# Interface mutations in an antibody Fv against a PIN domain-containing protein

The target was a PIN domain-containing protein, possibly represented by a single domain. Its modelled binding site centred on a helix and the loop and strand following it, bordered by neighbouring helices and the N-terminus.

Target sequence: MNEERYLLDNNALSHLTAPQRSSTFFYDRCHLPSEIVYEAQGYPDANEFKNVEYPTTSRVLSHLSAVMATVPADDISLVNLYSNKGAADPMLIACALDGMEEAASHLWGPTWVVVSNDHAVRAKATELGVESCTREEFLAKTKDQWK

Starting Fv sequences: VH: EVQLVESGGGLVQPGGSLRLSCAASGFTSPISRDNWVRQAPGKGLEWVGEIKSEVFGGTTHYAESVKGRFTISRDDSKNSLYLQMNSLKTEDTAVYYCARIQPNEKTPNGEQGYGLPWGQGTTVTVSS VL: DIVMTQTPLSLSVTPGQPASISCKSSQSLVHSSGYTHLNWVLQKPGQSPQRLIYEVSNRFSGVPDRFSGSGSGTDFTLKISRVEAEDVGVYYCMQNLDGWTFGQGTKLEIK

Computed backbone of the complex, before any changes:
Amino acid sequence: MNEERYLLDNNALSHLTAPQRSSTFFYDRCHLPSEIVYEAQGYPDANEFKNVEYPTTSRVLSHLSAVMATVPADDISLVNLYSNKGAADPMLIACALDGMEEAASHLWGPTWVVVSNDHAVRAKATELGVESCTREEFLAKTKDQWK
Amino acid sequence: EVQLVESGGGLVQPGGSLRLSCAASGFTSPISRDNWVRQAPGKGLEWVGEIKSEVFGGTTHYAESVKGRFTISRDDSKNSLYLQMNSLKTEDTAVYYCARIQPNEKTPNGEQGYGLPWGQGTTVTVSS
Amino acid sequence: DIVMTQTPLSLSVTPGQPASISCKSSQSLVHSSGYTHLNWVLQKPGQSPQRLIYEVSNRFSGVPDRFSGSGSGTDFTLKISRVEAEDVGVYYCMQNLDGWTFGQGTKLEIK
Repeated sequence: MNEERYLLDNNALSHLTAPQRSSTFFYDRCHLPSEIVYEAQGYPDANEFKNVEYPTTSRVLSHLSAVMATVPADDISLVNLYSNKGAADPMLIACALDGMEEAASHLWGPTWVVVSNDHAVRAKATELGVESCTREEFLAKTKDQWK
Repeated sequence: EVQLVESGGGLVQPGGSLRLSCAASGFTSPISRDNWVRQAPGKGLEWVGEIKSEVFGGTTHYAESVKGRFTISRDDSKNSLYLQMNSLKTEDTAVYYCARIQPNEKTPNGEQGYGLPWGQGTTVTVSS
Repeated sequence: DIVMTQTPLSLSVTPGQPASISCKSSQSLVHSSGYTHLNWVLQKPGQSPQRLIYEVSNRFSGVPDRFSGSGSGTDFTLKISRVEAEDVGVYYCMQNLDGWTFGQGTKLEIK
């Protein structure tokens, strides 16, 4: 019953092959914040990404507000969720916190991991107790699971 | 190794107050839902209440039998959980345990899981 | 309030024989997410409670495979396939859907 669930930014998603994106592993273990689903509308399989969307609920937005409160005022940019530039993406962290809050209501649940090459995202995740890794670490760790 | 240790129990008269502490150690994340559970002599387990870590809003939820008299708090900088008990009654006599739900906690072997560690308990006796 | 009812309240078992404990909740323990909030806790003599089973049937790390849980909705069962001397103690079912509620406990003794 030990499992990891991965929240992917645009960079991580863009490095998955079409077979990887159609695998059982992708649909069961990978998740995209709503903003990433919108940005990915250009993919040939874009309509399937709704199946892995992490929905933007009021609880996710409450976590987003809390994450943003920890960021110095001159570093706040919600636009970066749409840029595909790898800037700080507080929505990834907010979704992870929401998943962790849901798991904490259960005695056992998945571990949520933020996948991003953005150092600011991983540093904020660490500050808030959220696990994270780079795209390279993610792909190496999961190389035998894309069936 | 994670550990929870309760302290502050003792003898107190009805109507009195007492504050219990639960010290947490060995946890790698500040994120948890912490609970107090009590057990009267010769009786079963009874939930007292919970508090969430600050990242989950720091909110509390209490059993009806203690609502208004007991207050749960935590200090994340000290990894400590507290139970302030006021207006104590003889039926509050029990061993008090703290228990933690810790998301993303891993075992030393890298096995992932949310544990439910329990402390060893501290005894509160409410008697005249 | 969710009421948890255990039967039997006491059980005396010859070593090597099976044991079975029933737990019934006053309402469904299934969360809208599909997760069933039924757990089992063991308190050995003179010890604090310890975790045993989560979400009906899943053993925590270190729990022997002779322990198994089953059930759904409101009716749940804990089974020990071959009772050993170290299994003595009080077994509690516990819901954590809305606060926590424990059953009355089932005391397991060795004959």

HC and LC denote the antibody's heavy and light chains, and numbering is sequential along each chain shown. All structures and binding effects were computed and would need to be confirmed by experiment. Each trial was built on, and compared with, the best design up to that point, termed the baseline.

## Trial 1: HC p.Val55Thr

HC Val55, in CDR-H2, rested against target Leu97. Replacing it with threonine left predicted affinity essentially unchanged, and the baseline was retained. Threonine lay against target Leu128 instead, suggesting that a similarly sized side chain could trade one leucine contact for another.

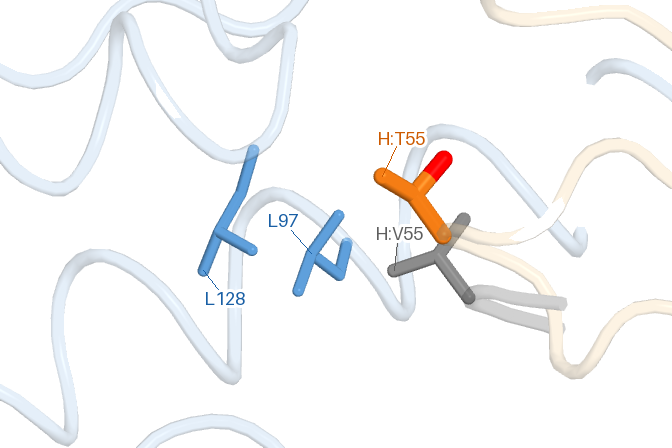
HC p.Val55Thr beside target Leu97 and Leu128, with the old side chain gray, the new one orange and target residues blue. In every panel, a dashed line is a polar contact in that particular model; the text goes by what most predictions agree on, which may be fewer bonds.

## Trial 2: HC p.Ile31Val and HC p.Leu116Trp

HC Ile31 in CDR-H1 contacted target Met100 and Gly129, while HC Leu116 in CDR-H3 touched target Leu107. With valine and tryptophan in their respective places, computed binding went up, and both mutations entered the baseline.

Valine kept only the Met100 contact, tryptophan stayed on Leu107, and HC Gln112 lost its hydrogen bond to target Thr111. The larger ring may have covered the leucine better, but neither mutation was tested alone.

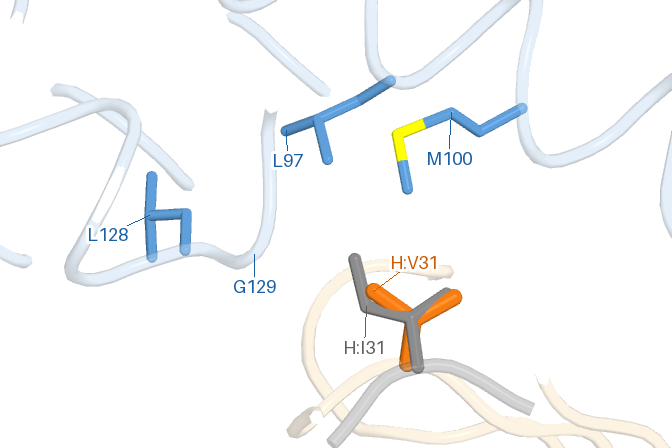
HC p.Ile31Val with target Leu97, Met100, Leu128 and Gly129.

## Trial 3: HC p.Gly113Asn and LC p.Phe60Asp

Asparagine replaced HC Gly113 in CDR-H3, which grazed target Trp108, and aspartate replaced LC Phe60 in CDR-L2, which grazed target Leu107. The variant was predicted to bind worse and was dropped.

Asparagine only brushed target Asn2, and aspartate had no stable partner. A charge near the hydrophobic Leu107 may have outweighed new hydrogen bonds from HC Tyr114 and LC Arg51 to the target backbone, although either mutation could have been responsible.

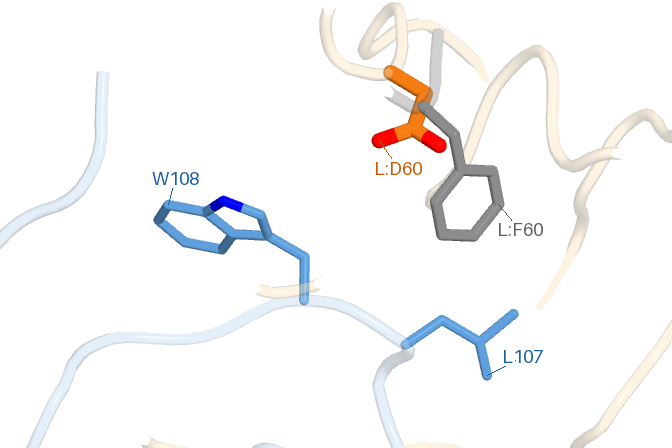
LC p.Phe60Asp with target Leu107 and Trp108.

## Trial 4: HC p.Glu111Lys and HC p.Trp116Phe

In CDR-H3, HC Glu111 lay against target Trp108 and HC Trp116 against target Leu107. Changing them to lysine and phenylalanine made little difference to computed binding, so the baseline stood.

Lysine formed a salt bridge with target Glu3, whereas phenylalanine scarcely reached Leu107. An electrostatic gain may have been offset by looser packing.

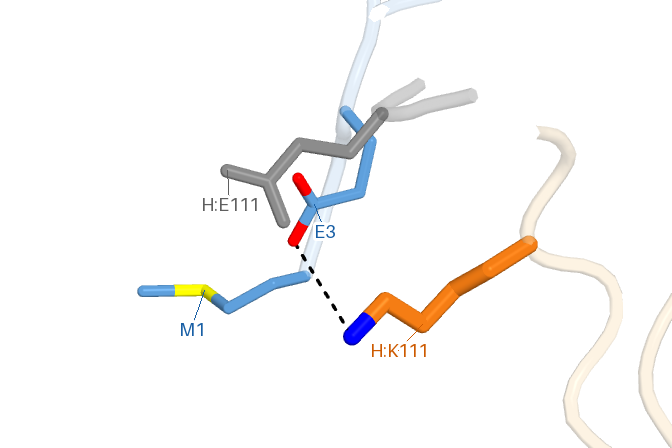
HC p.Glu111Lys with target Met1 and Glu3, the old binder superimposed on the new pose.

## Trial 5: HC p.Asn109Asp and LC p.His37Leu

HC Asn109 in CDR-H3, in marginal contact with target Met1, became aspartate, and LC His37 in CDR-L1, packed against target His106, became leucine. Predicted affinity decreased, and neither mutation was kept.

Leucine still met His106, but aspartate made no lasting contact. Elsewhere, HC Arg33 gained a hydrogen bond to target Ser105, and HC Pro103 reached target Met100. The loss may have reflected an added negative charge near the target's acidic N-terminal segment, removal of the polar histidine ring, or both.

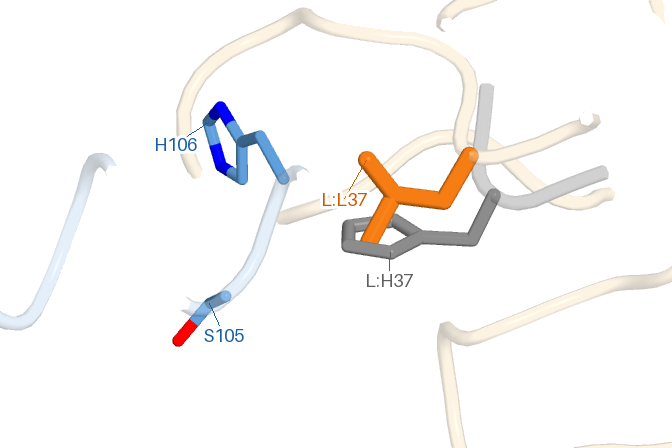
LC p.His37Leu with target Ser105 and His106.

## Trial 6: LC p.Tyr35Glu

LC Tyr35 in CDR-L1 leaned on target His106. When it became glutamate, computed binding went down, and tyrosine was retained.

Glutamate preserved the histidine contact but sat close to target Glu102. Charge repulsion and the loss of aromatic surface probably cost more than was gained from a new hydrogen bond between HC Gln112 and target Glu4.

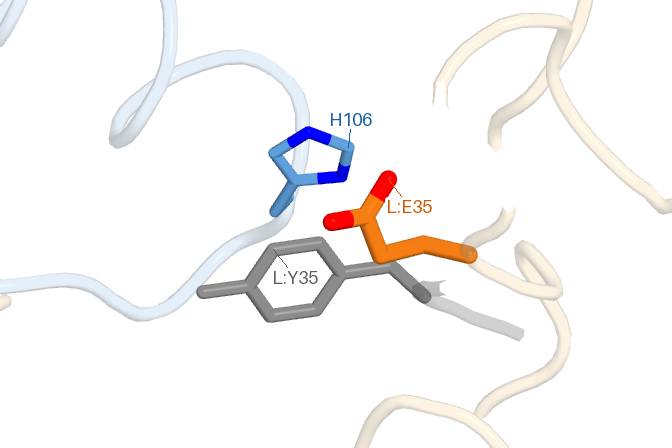
LC p.Tyr35Glu with target His106.

## Trial 7: HC p.Asn109Asp and LC p.His37Tyr

Aspartate again replaced HC Asn109, which skimmed target Met1, while tyrosine replaced LC His37, a packing partner of target His106. Predicted affinity decreased sharply, and the pair was discarded.

The complex could not be modelled reliably, leaving no contacts to interpret. Because only LC position 37 differed from trial 5, tyrosine appeared less well tolerated there than leucine in this background, perhaps because of its length.

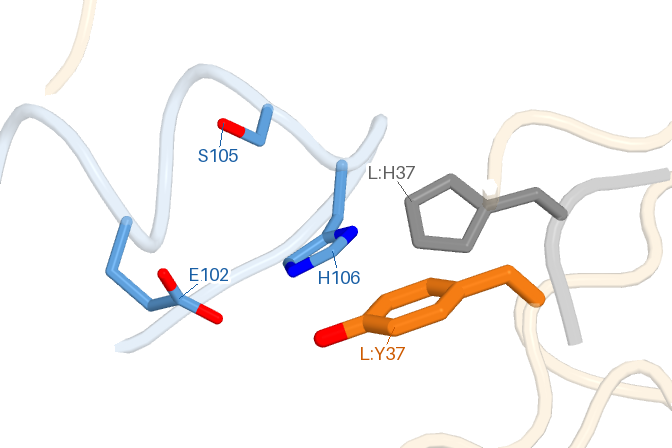
LC p.His37Tyr with target Glu102, Ser105 and His106.

## Trial 8: HC p.Glu111Arg and HC p.Trp116Ile

HC Glu111, against target Trp108, was changed to arginine, and HC Trp116, against target Leu107, to isoleucine. This design was predicted to bind far better and became the baseline.

Arginine packed against both Glu3 and Trp108 of the target, and isoleucine maintained the Leu107 contact. HC Asn109 gained hydrogen bonds to the backbone of target Met1 and Glu3, while HC Lys106 settled against target Thr111. Exchanging an acid for a long cation plausibly helped CDR-H3 engage the acidic N-terminal segment, although isoleucine's share of the gain could not be separated.

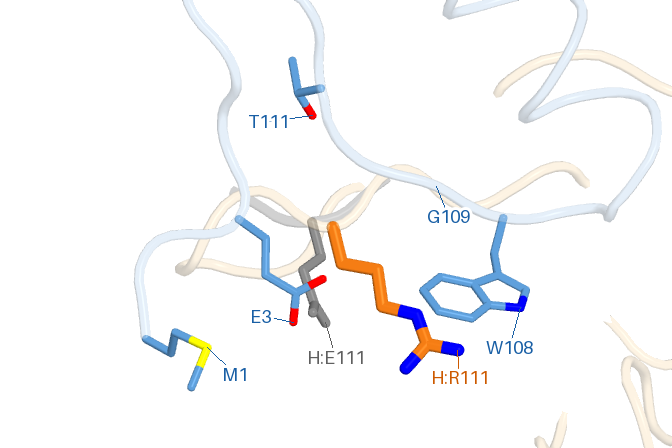
HC p.Glu111Arg with target Met1, Glu3, Trp108, Gly109 and Thr111.

## Trial 9: HC p.Gly113Leu

HC Gly113 made only glancing contact with target Leu107 and Trp108. Predicted affinity increased with leucine at this position, and the mutation was carried forward.

Leucine touched the same residues just as lightly, so direct packing did not explain the gain. HC Arg111 now formed a salt bridge with target Glu3, while LC Tyr54 lost contact with target Leu107. Replacing a flexible glycine may have steadied the loop in a favourable shape.

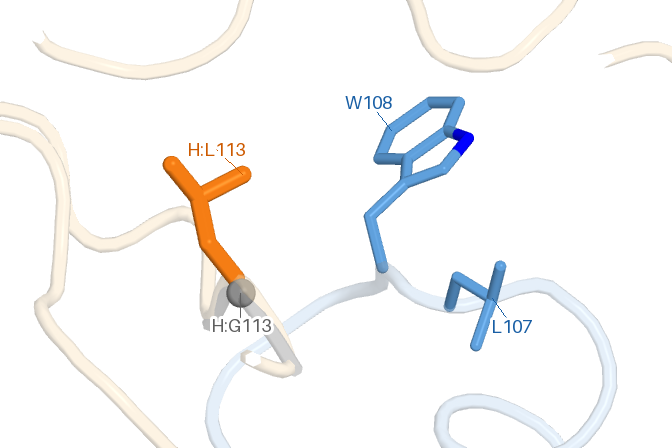
HC p.Gly113Leu with target Leu107 and Trp108.

## Trial 10: LC p.Glu55Tyr

LC Glu55 in CDR-L2 packed against target Trp108 and hydrogen-bonded to it. With tyrosine substituted, computed binding went down steeply, and the baseline was kept.

Tyrosine transferred both interactions to target His106, and HC Asn109 lost its hydrogen bonds to target Met1 and Glu3. Glutamate, which can accept a hydrogen bond from the indole NH, probably helped position the Fv around Trp108.

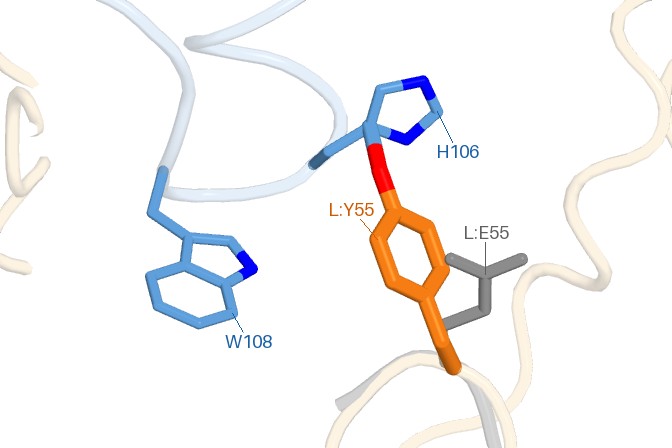
LC p.Glu55Tyr with target His106 and Trp108, the old binder superimposed on the new pose.

## Trial 11: HC p.Gln112Tyr and LC p.Glu55Phe

Tyrosine replaced HC Gln112 in CDR-H3, whose backbone bonded to that of target Gly109, and phenylalanine replaced LC Glu55, the partner of target Trp108. The combination was predicted to bind much worse and was set aside.

Tyrosine kept the backbone bond, touched target Thr111 and hydrogen-bonded to target Glu131. Phenylalanine contacted target His106 and Trp108 but lacked glutamate's hydrogen bond. Despite some added contacts elsewhere, HC Asn109 again lost its bonds to target Met1 and Glu3, consistent with a positioning role for LC Glu55.

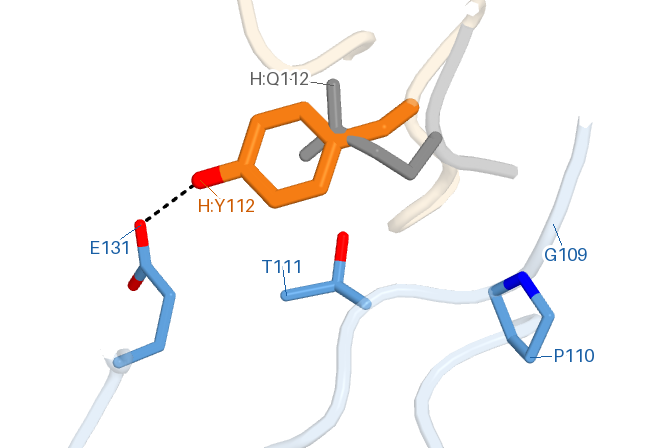
HC p.Gln112Tyr with target Gly109, Pro110, Thr111 and Glu131.

## Trial 12: HC p.Gln112Tyr

HC Gln112, backbone-paired with target Gly109, was next changed to tyrosine alone. Predicted affinity decreased, so glutamine stayed.

The backbone bond persisted, but tyrosine made no bond to target Glu131. HC Asn109 lost its bond to target Met1, while LC His37 and LC Tyr54 gained contacts with target Ser105 and Leu107, respectively. These mixed changes gave no clear explanation. The milder loss than in trial 11 implied that LC p.Glu55Phe had carried its own cost.

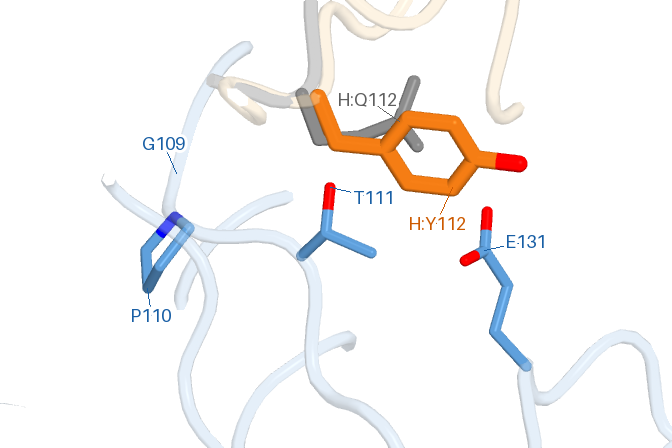
HC p.Gln112Tyr beside target Gly109, Pro110, Thr111 and Glu131.

## Trial 13: HC p.Val55Lys and HC p.Tyr114Ala

HC Val55, which touched target Leu97 and bonded through its backbone to target His63, became lysine. Alanine replaced HC Tyr114 in CDR-H3, which lay across target Ala103, Ala104 and Leu107 and hydrogen-bonded to the backbone of target Met100 and Leu107. Computed binding went down drastically, and both mutations were rejected.

No dependable binding geometry emerged. Removing the extensively engaged tyrosine ring was a likely cause, though a charge beside Leu97 may also have contributed.

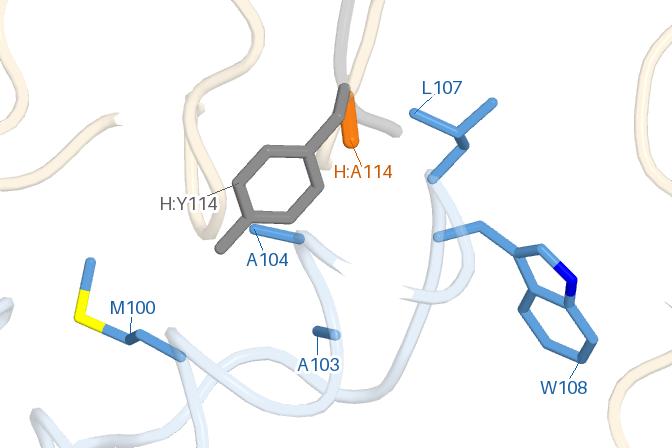
HC p.Tyr114Ala with target Met100, Ala103, Ala104, Leu107 and Trp108, the variant superimposed on the earlier design's pose.

## Trial 14: HC p.Val55Met and LC p.His37Phe

Methionine replaced HC Val55, next to target His63 and Leu97, and phenylalanine replaced LC His37, which in this baseline both touched and hydrogen-bonded to target His106. Predicted affinity held about level, and the baseline remained.

Methionine kept valine's contacts and extended to target Ala66 and Leu128. Phenylalanine met target His106 and Trp108 without the hydrogen bond. Among other shifts, LC Tyr35 gained a bond to target Glu3 and HC Asn109 lost its bond to target Met1. Broader hydrophobic packing may have balanced the losses.

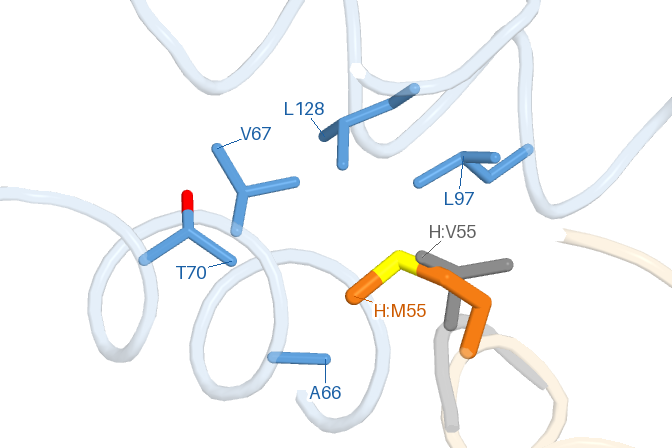
HC p.Val55Met with target Ala66, Val67, Thr70, Leu97 and Leu128.

## Trial 15: HC p.Phe56Leu and HC p.Gln112Arg

HC Phe56 in CDR-H2 covered target His63, Met100 and Glu101, and HC Gln112 paired with the backbone of target Gly109. A variant with leucine and arginine at these positions was predicted to bind about as well as the baseline and was not adopted.

Leucine reached only Glu101. Arginine kept the backbone bond, contacted target Thr111 and formed a salt bridge with target Glu131, possibly compensating for the missing ring. The bond from HC Asn109 to target Met1 was again lost.

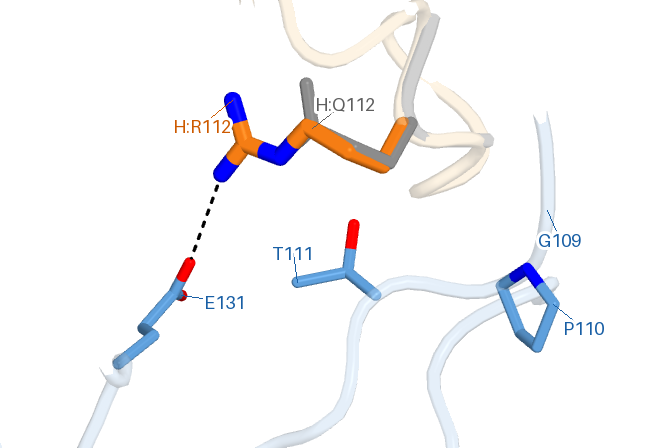
HC p.Gln112Arg with target Gly109, Pro110, Thr111 and Glu131.

## Trial 16: HC p.Arg33Val and HC p.Gln112Arg

HC Arg33 in CDR-H1, resting on target Ser105, became valine, while HC Gln112, bonded to target Gly109, again became arginine. Computed binding hardly moved, and neither mutation was carried forward.

Valine had no persistent target contact. The new arginine retained the backbone bond and bridged to target Glu131, so a gain and a loss may have cancelled, or both may have been small.

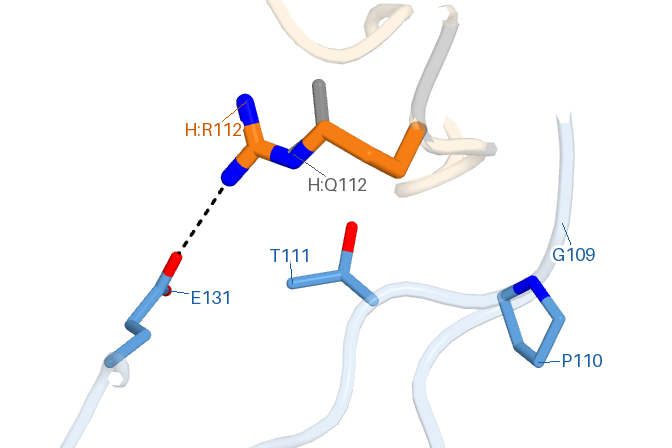
HC p.Gln112Arg beside target Gly109, Pro110, Thr111 and Glu131.

## The resulting design

The best design was that of trial 9, which was predicted to bind far better than the starting Fv. It differed from the start by HC p.Ile31Val, p.Glu111Arg, p.Gly113Leu and p.Leu116Ile, and its interface was modelled with confidence.

Final Fv sequences: VH: EVQLVESGGGLVQPGGSLRLSCAASGFTSPVSRDNWVRQAPGKGLEWVGEIKSEVFGGTTHYAESVKGRFTISRDDSKNSLYLQMNSLKTEDTAVYYCARIQPNEKTPNGRQLYGIPWGQGTTVTVSS VL: DIVMTQTPLSLSVTPGQPASISCKSSQSLVHSSGYTHLNWVLQKPGQSPQRLIYEVSNRFSGVPDRFSGSGSGTDFTLKISRVEAEDVGVYYCMQNLDGWTFGQGTKLEIK

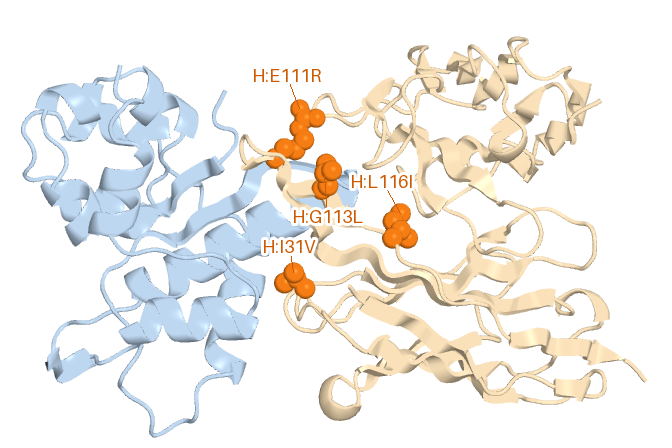
The whole final complex, with the target pale blue, the binder pale orange and side chains differing from the start as orange spheres.

## What the predictions favoured

CDR-H3 carried much of the modelled interface. HC Tyr114 and the aliphatic HC Ile101 and Ile116 gathered around target Leu107, while HC Gly110 and Gln112 paired with the target backbone. The predictions favoured leucine over glycine at HC position 113, and a loop that met the target's acids with basic or neutral polar side chains: HC Arg111 and Asn109 at target Glu3, and HC Lys106 at target Glu4 and Glu131.

On the light chain, they favoured the hydrogen-bonding LC Glu55 at target Trp108, with LC Tyr35 and His37 around target His106. CDR-H2 supplied HC Lys52 for target Glu101 and hydrophobic packing nearby. It appeared more permissive, accepting threonine at HC position 55 and, in paired mutations, methionine there or leucine at HC position 56.

The clearest changes to avoid were aromatic residues at LC position 55, glutamate at LC position 35 and tyrosine at HC position 112. On the less direct evidence of paired mutations, the predictions also disfavoured truncating HC Tyr114, placing lysine at HC position 55 or asparagine at HC position 113, using leucine or tyrosine at LC position 37, and introducing aspartate at HC position 109 or LC position 60.